The target was the thioesterase domain-containing protein from Halioxenophilus aromaticivorans.

Target sequence: MVVGVVEDWFSEALNWSFQEMHLEHKLGVPTVSIECQFQSACRIGDTIDFSLTLAHLGNSSCTVHIVAQCQDRPVFDTKNILVLTELSAEALVSRPFPESYREKMKPYLEG

Starting nanobody, numbered sequentially along the chain: QVQLVESGGGLVQPGRSLRLSCAASGYTLRFSYSAWYRQAPGKQRELVASIAAYGRTNYADSVKGRFTISRDNGKNTVYLQMNSLKPEDTAVYYCNVFYRRYWGQGTQVTVSS

All structures and outcomes described here were computed predictions, and none was measured.

## Variant 1: Y99->D

The CDR3 substitution Y99->D gave a far better predicted binder than the starting design. The starting nanobody could not be placed reliably on the target, whereas this variant settled into a defined pose. D99 itself made no consistent contact with the target, so direct contacts did not explain the gain. Replacing a bulky aromatic ring with a small, charged group may have changed how the loop could sit. This variant became the reference, the design on which further substitutions were made and against which they were compared.

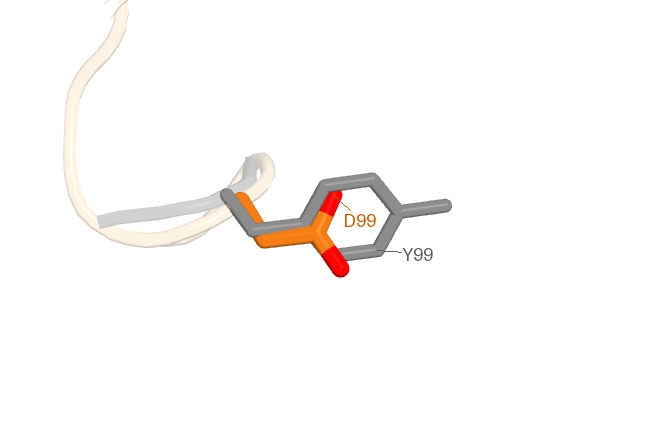
Y99->D with the old binder laid onto the new pose, the old side chain gray and the new one orange; target residues, blue in close-ups, are too distant to appear here. Here and below, any dashes link polar atoms that lie close in one sampled model; the description keeps to bonds found in a majority of the models.

## Variant 2: Y27->T + R56->G

With Y27->T + R56->G, the modelled interaction got much weaker. In the reference, Y27 of CDR1 rested against the target's helical residues P107 and Y108, while R56 of CDR2 lay against target Q71 and hydrogen-bonded to its backbone. The variant had no reliable pose. Two large side chains had been shortened or removed together, so the loss could not be assigned to either one.

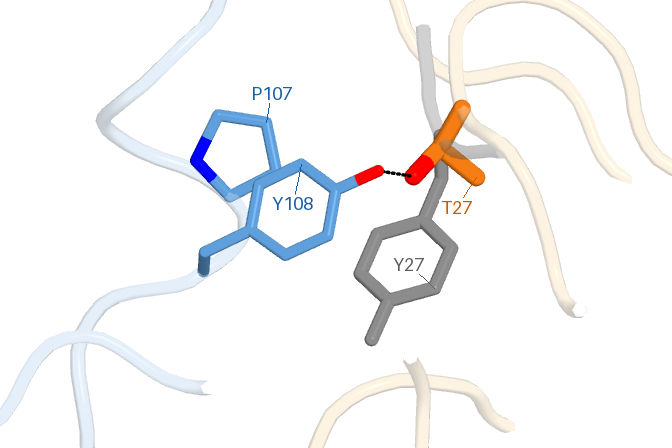
Y27->T beside target P107 and Y108.

## Variant 3: R101->H

R101->H, in CDR3, was inferior by the score. The arginine had donated a hydrogen bond to the backbone of target L109, in the loop that ends the chain. Histidine only grazed target L109 and G111. Being shorter and less flexible, it probably could not bring a donor to the same place.

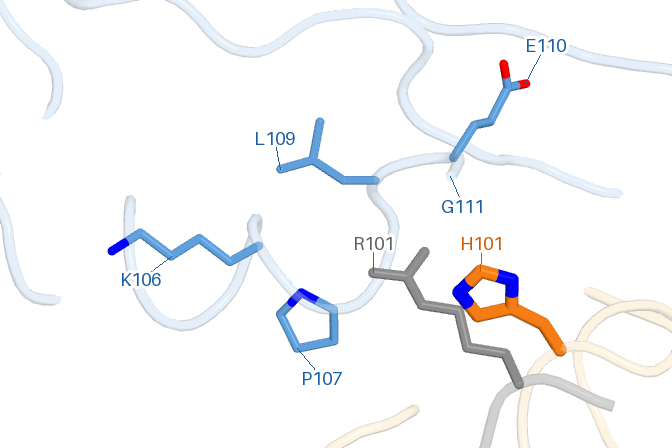
R101->H with target K106, P107, L109, E110 and G111.

## Variant 4: Y27->H

Y27->H alone made a far poorer predicted binder. The tyrosine's packing against target P107 and Y108 gave way to a complex with no dependable arrangement. Aromatic rings often stack well on proline, and the smaller, more polar ring of histidine was apparently an inadequate replacement on this surface.

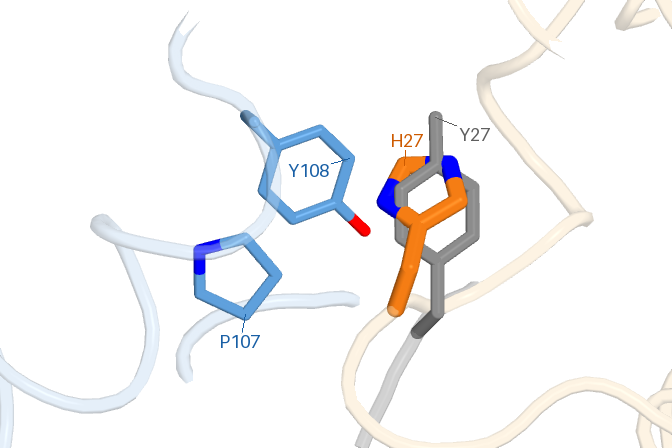
Y27->H next to target P107 and Y108.

## Variant 5: Y102->V

The modelled interaction became much weaker with Y102->V in CDR3. Y102 had engaged target P107 in two ways, lying against it and hydrogen-bonding to its backbone. With valine, the nanobody could no longer be placed with confidence. Valine has neither the reach of tyrosine nor a side-chain donor, so the loss of either role, or both, could have been responsible.

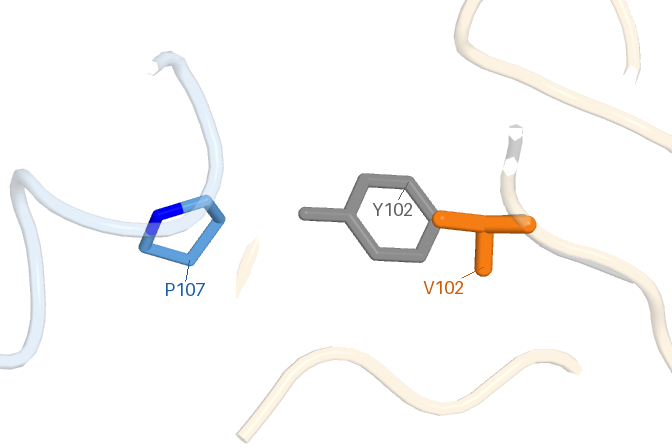
Y102->V near target P107, with the variant laid onto the reference pose.

## Variant 6: Y27->Q

By the score, Y27->Q was far inferior to the reference. No reliable pose remained once the CDR1 ring that had covered target P107 and Y108 was gone. Glutamine can form hydrogen bonds but offers no broad aromatic face. Together with the histidine result, this suggested that polar groups alone could not stand in for the packing of tyrosine.

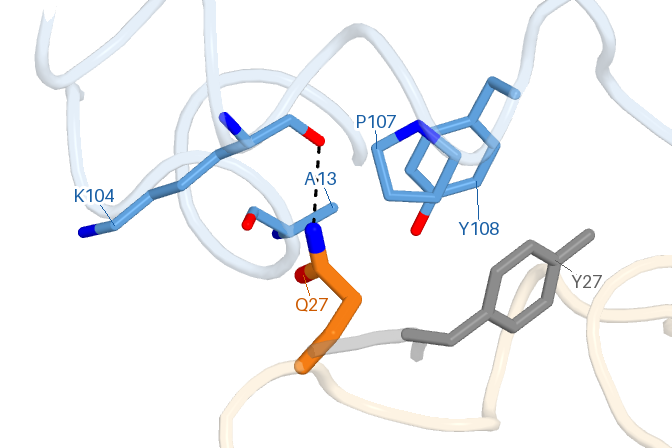
Y27->Q among target A13, K104, P107 and Y108.

## Variant 7: Y27->F + F31->L

The CDR1 pair Y27->F + F31->L produced a much poorer predicted binder. In the reference, Y27 lay on target P107 and Y108, while F31 nestled against target D8, W9 and E12 in a helix and shared a backbone-to-backbone hydrogen bond with target L52 in a strand. The variant's placement was uncertain, although both new side chains were hydrophobic. This comparison could not separate the missing hydroxyl at position 27 from the missing ring at position 31.

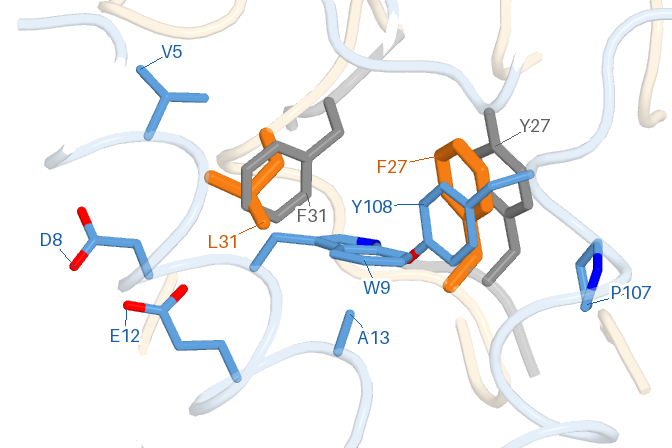
Y27->F + F31->L with target V5, D8, W9, E12, A13, P107 and Y108.

## Variant 8: S32->D + R101->K

With S32->D + R101->K, the modelled interaction got stronger. S32 in CDR1 had made no lasting contact, whereas D32 packed against S51 on a target strand. In CDR3, K101 preserved the hydrogen bond to the backbone of target L109, as another long, flexible donor might. Elsewhere, binder F31 gained contact with target F50, and binder A53 shifted its packing from target S51 to F50.

The new contacts suggested a closer fit along the strand, but neither substitution was tested alone. Both were carried forward in the new reference.

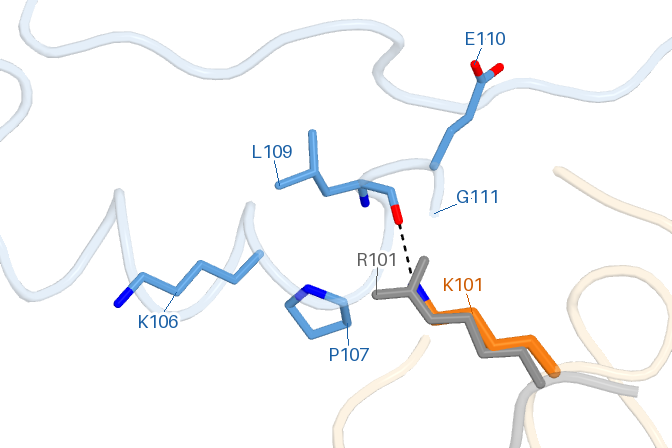
R101->K alongside target K106, P107, L109, E110 and G111.

## Variant 9: Y54->R + N58->L

Y54->R + N58->L, both in CDR2, proved far inferior by the score. Y54 had packed against target F50, N58 had no regular partner on the target, and the variant lacked a trustworthy pose. Exchanging an aromatic neighbour of that phenylalanine for a charged chain was a plausible cause, although an indirect effect of L58 could not be excluded.

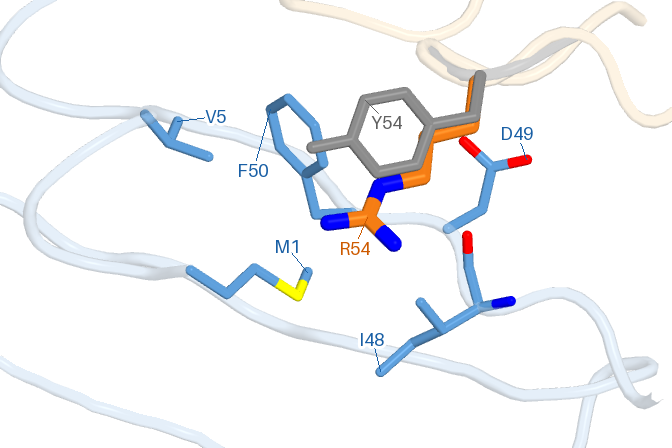
Y54->R near target M1, V5, I48, D49 and F50, with the variant laid onto the reference pose.

## Variant 10: D32->T + R56->K

Combining D32->T + R56->K gave a far poorer predicted binder. D32 had rested on target S51, but T32 only brushed target L52 and T53. R56 had lain against target D49 and Q71 and formed a salt bridge with target D72, whereas K56 merely packed against D72. Binder F31 and A53 also lost target F50, and binder A52 lost target D49. New contacts joined binder A53 to target S51 and binder Y54 to target Q69.

The fit along the strand thus appeared to have slipped, even with a positive charge retained at position 56. Either substitution could have caused this.

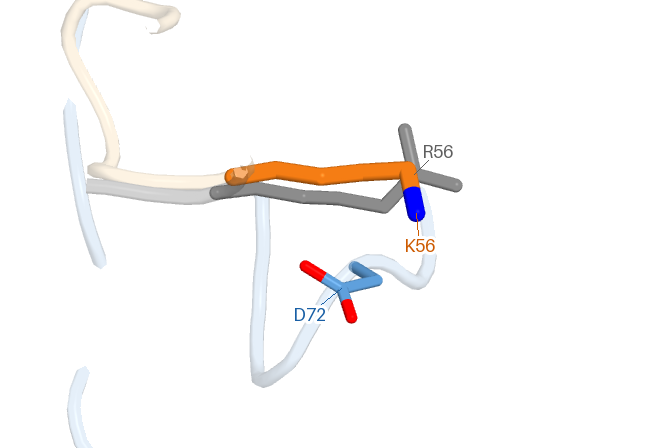
R56->K beside target D72, with the old binder laid onto the new pose.

## Variant 11: Y33->N

After Y33->N in CDR1, the modelled interaction was much weaker. Y33 had hydrogen-bonded to Q69 on a target strand, while N33 held no steady contact, and binder F31 lost its packing against target F50. Asparagine is a capable hydrogen-bonding residue, but it was probably too short to span this gap.

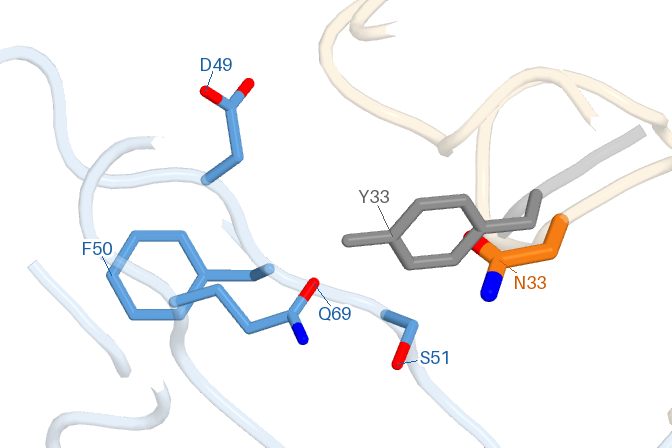
Y33->N with target D49, F50, S51 and Q69.

## Variant 12: T28->S

T28->S, which removed a methyl group from CDR1, was far inferior by the score. Like threonine, serine packed against target A13 and used its backbone to hydrogen-bond to target Y108. Nearby, binder R30 gained packing against target E12, while binder F31 lost target F50. The unchanged contacts at position 28 did not explain so large a loss. The branched threonine may have helped to hold the loop in shape.

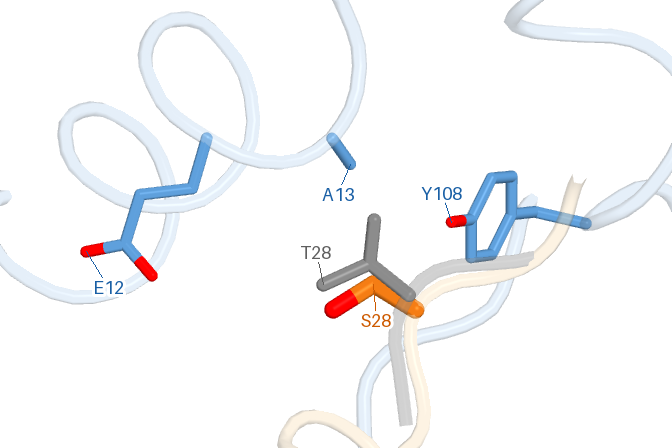
T28->S next to target E12, A13 and Y108.

## Variant 13: Y54->F

The variant carrying Y54->F was a much poorer predicted binder. Tyrosine had lain against target F50, yet phenylalanine kept no consistent contact with the target. An aromatic ring alone therefore seemed insufficient at this CDR2 position. Why the hydroxyl mattered was not evident from the contacts.

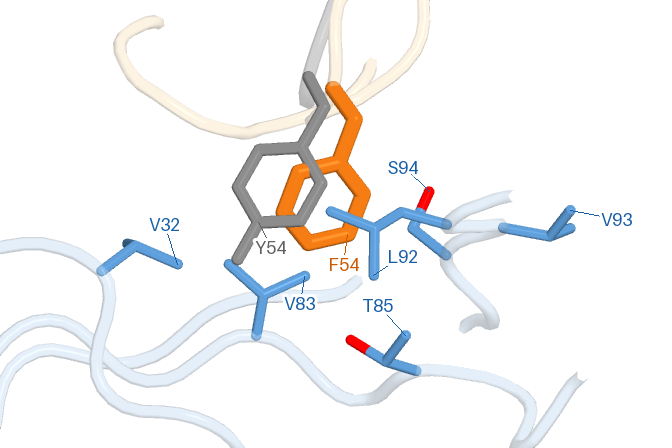
Y54->F with target V32, V83, T85, L92, V93 and S94, the old binder laid onto the new pose.

## Variant 14: F31->L

On its own, F31->L made the modelled interaction far weaker. F31 had packed against target D8, W9, E12 and F50, with its backbone bonded to that of target L52. The variant adopted a different pose, in which L31 touched target V32 and I81 and made a backbone hydrogen bond to target S61. Leucine presumably could not fill the space between helix and strand as the flat phenyl ring had. This substitution might also have been enough to account for variant 7, leaving the effect of Y27->F unknown.

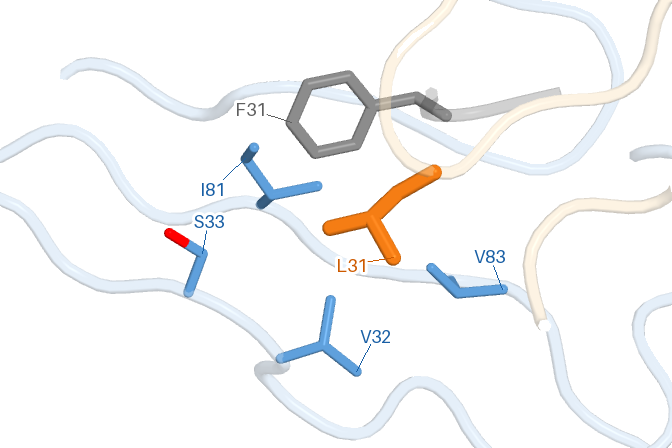
F31->L near target V32, S33, I81 and V83, with the old binder laid onto the new pose.

## Variant 15: F31->Y + K101->L

By the score, F31->Y + K101->L was greatly inferior. The reference had F31 seated against target D8, W9, E12 and F50, and K101 bonded to the backbone of target L109; the variant had no convincing pose. An added hydroxyl may have been hard to accommodate at position 31, and leucine at position 101 had no side-chain donor. The two effects could not be told apart.

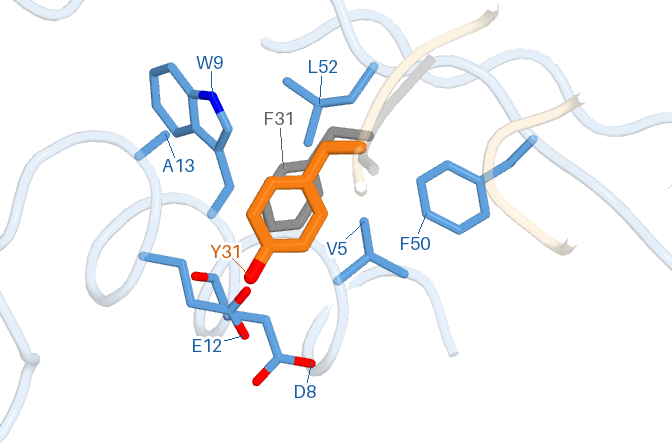
F31->Y among target D8, W9, E12, F50 and L52, with the variant laid onto the reference pose.

## Variant 16: G26->N + F31->P

G26->N + F31->P, both in CDR1, yielded a far poorer predicted binder. G26 had only skimmed target P107, whereas F31 had engaged both helix and strand, and no dependable pose survived their replacement. Proline lacks an aromatic ring and a backbone NH, so it could have disrupted both the packing and the backbone pairing with target L52. Losing the flexibility of glycine might also have contributed.

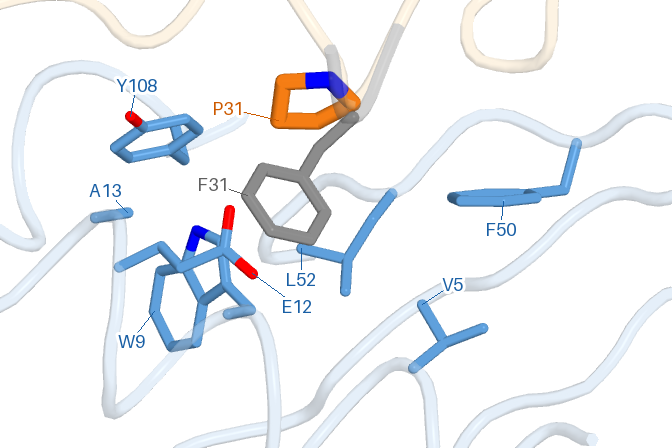
F31->P among target W9, E12, F50, L52 and Y108, with the variant laid onto the reference pose.

## Variant 17: F98->R

F98->R, in CDR3, was superior by the score. F98 had packed against target T53, Y108, L109 and E110. Arginine kept the contact with T53 and exchanged the others for hydrogen bonds to the backbone of target P107 and L109. In addition, binder F31 gained packing against target L52, and the backbone of binder G55 formed a hydrogen bond to target D49.

Carbonyl groups at the end of a helix often lack partners, which may explain why a long hydrogen-bond donor suited this site better than a nonpolar ring. This variant became the reference.

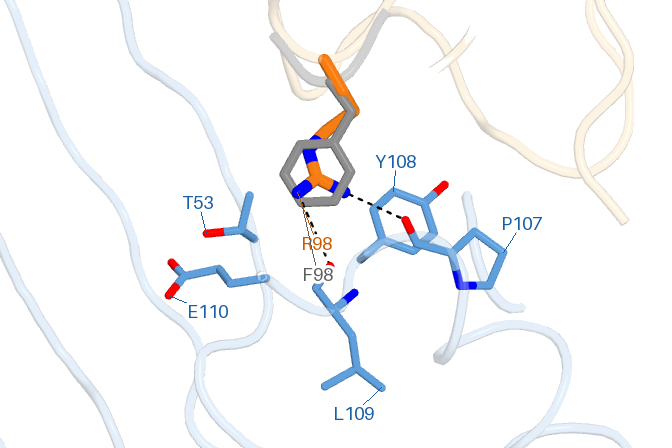
F98->R with target T53, P107, Y108, L109 and E110.

## Variant 18: A52->M

A52->M in CDR2 left the modelled interaction essentially unchanged. Methionine lay against target D49 as alanine had, while binder Y33 lost its hydrogen bond to target Q69. The longer side chain seemed to be tolerated without finding any new partner. The result also suggested that Y33 contributed more than that hydrogen bond alone. The reference kept A52.

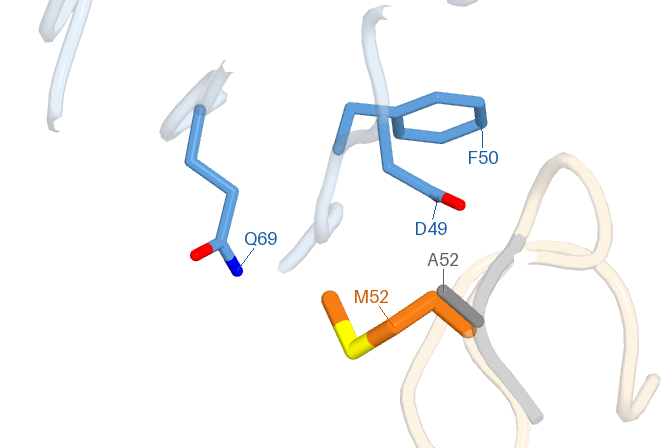
A52->M beside target D49, F50 and Q69.

## Variant 19: F31->I

With F31->I, the nanobody was a much poorer predicted binder. F31 had contacted target D8, W9, E12, F50 and L52 and paired with the backbone of L52, but the isoleucine variant could not be positioned reliably. As with leucine, hydrophobicity was not enough, which pointed to the size and flat shape of the phenyl ring.

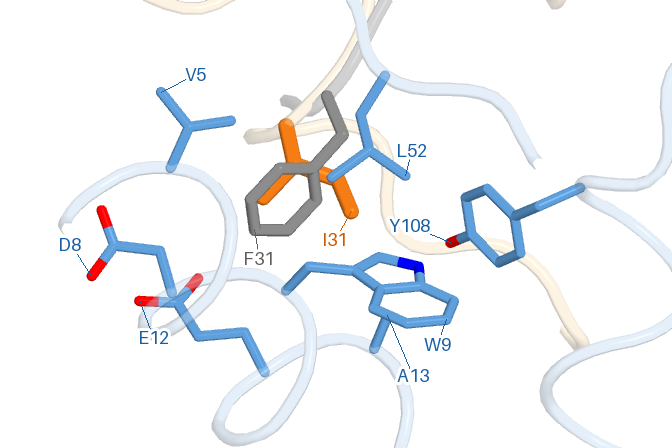
F31->I among target V5, D8, W9, E12, A13, L52 and Y108.

## The resulting design

The best design was variant 17, which carried S32->D + F98->R + Y99->D + R101->K. It was a far better predicted binder than the starting nanobody, and its interface was modelled with confidence.

Final sequence: QVQLVESGGGLVQPGRSLRLSCAASGYTLRFDYSAWYRQAPGKQRELVASIAAYGRTNYADSVKGRFTISRDNGKNTVYLQMNSLKPEDTAVYYCNVRDRKYWGQGTQVTVSS

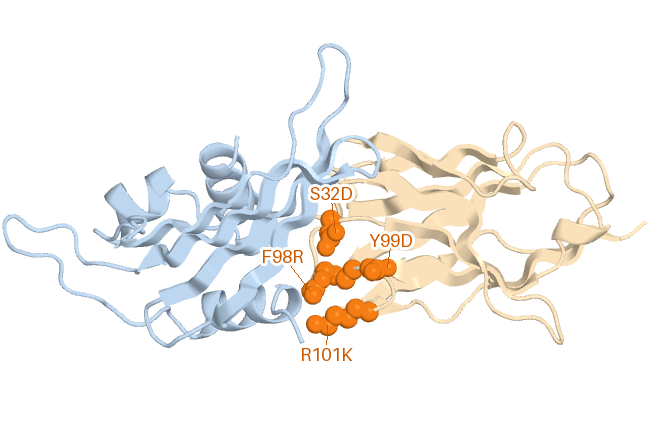
The whole final complex, with the target pale blue, the binder pale orange and the side chains that differ from the start as orange spheres.

## What the predictions favored

In CDR1, the predictions favored phenylalanine at position 31, between the target's D8, W9 and E12 and its strand residues F50 and L52. They also favored tyrosine at 27 against target P107 and Y108, threonine at 28 against target A13, and tyrosine at 33 reaching target Q69. Binder R30, never varied, formed salt bridges with target D8 and E12, and binder D32, introduced together with K101, rested on target S51.

CDR2 held target D49 through backbone hydrogen bonds from binder residues 53 to 56, with Y54 against target F50 and R56 against target Q71. In CDR3, the preference was for long donors, R98, K101 and Y102, directed at the backbone of target P107 and L109. Aspartate was strongly preferred to tyrosine at binder position 99, despite making no steady contact.

The predictions argued against aliphatic replacements at binder position 31, smaller polar residues at 27 and 33, histidine at 101 and valine at 102. Even trimming the methyl from T28 or the hydroxyl from Y54 was costly. Overall, they favored keeping the close aromatic fit of CDR1 and CDR2 while offering hydrogen-bond donors to the backbone near the end of the target chain.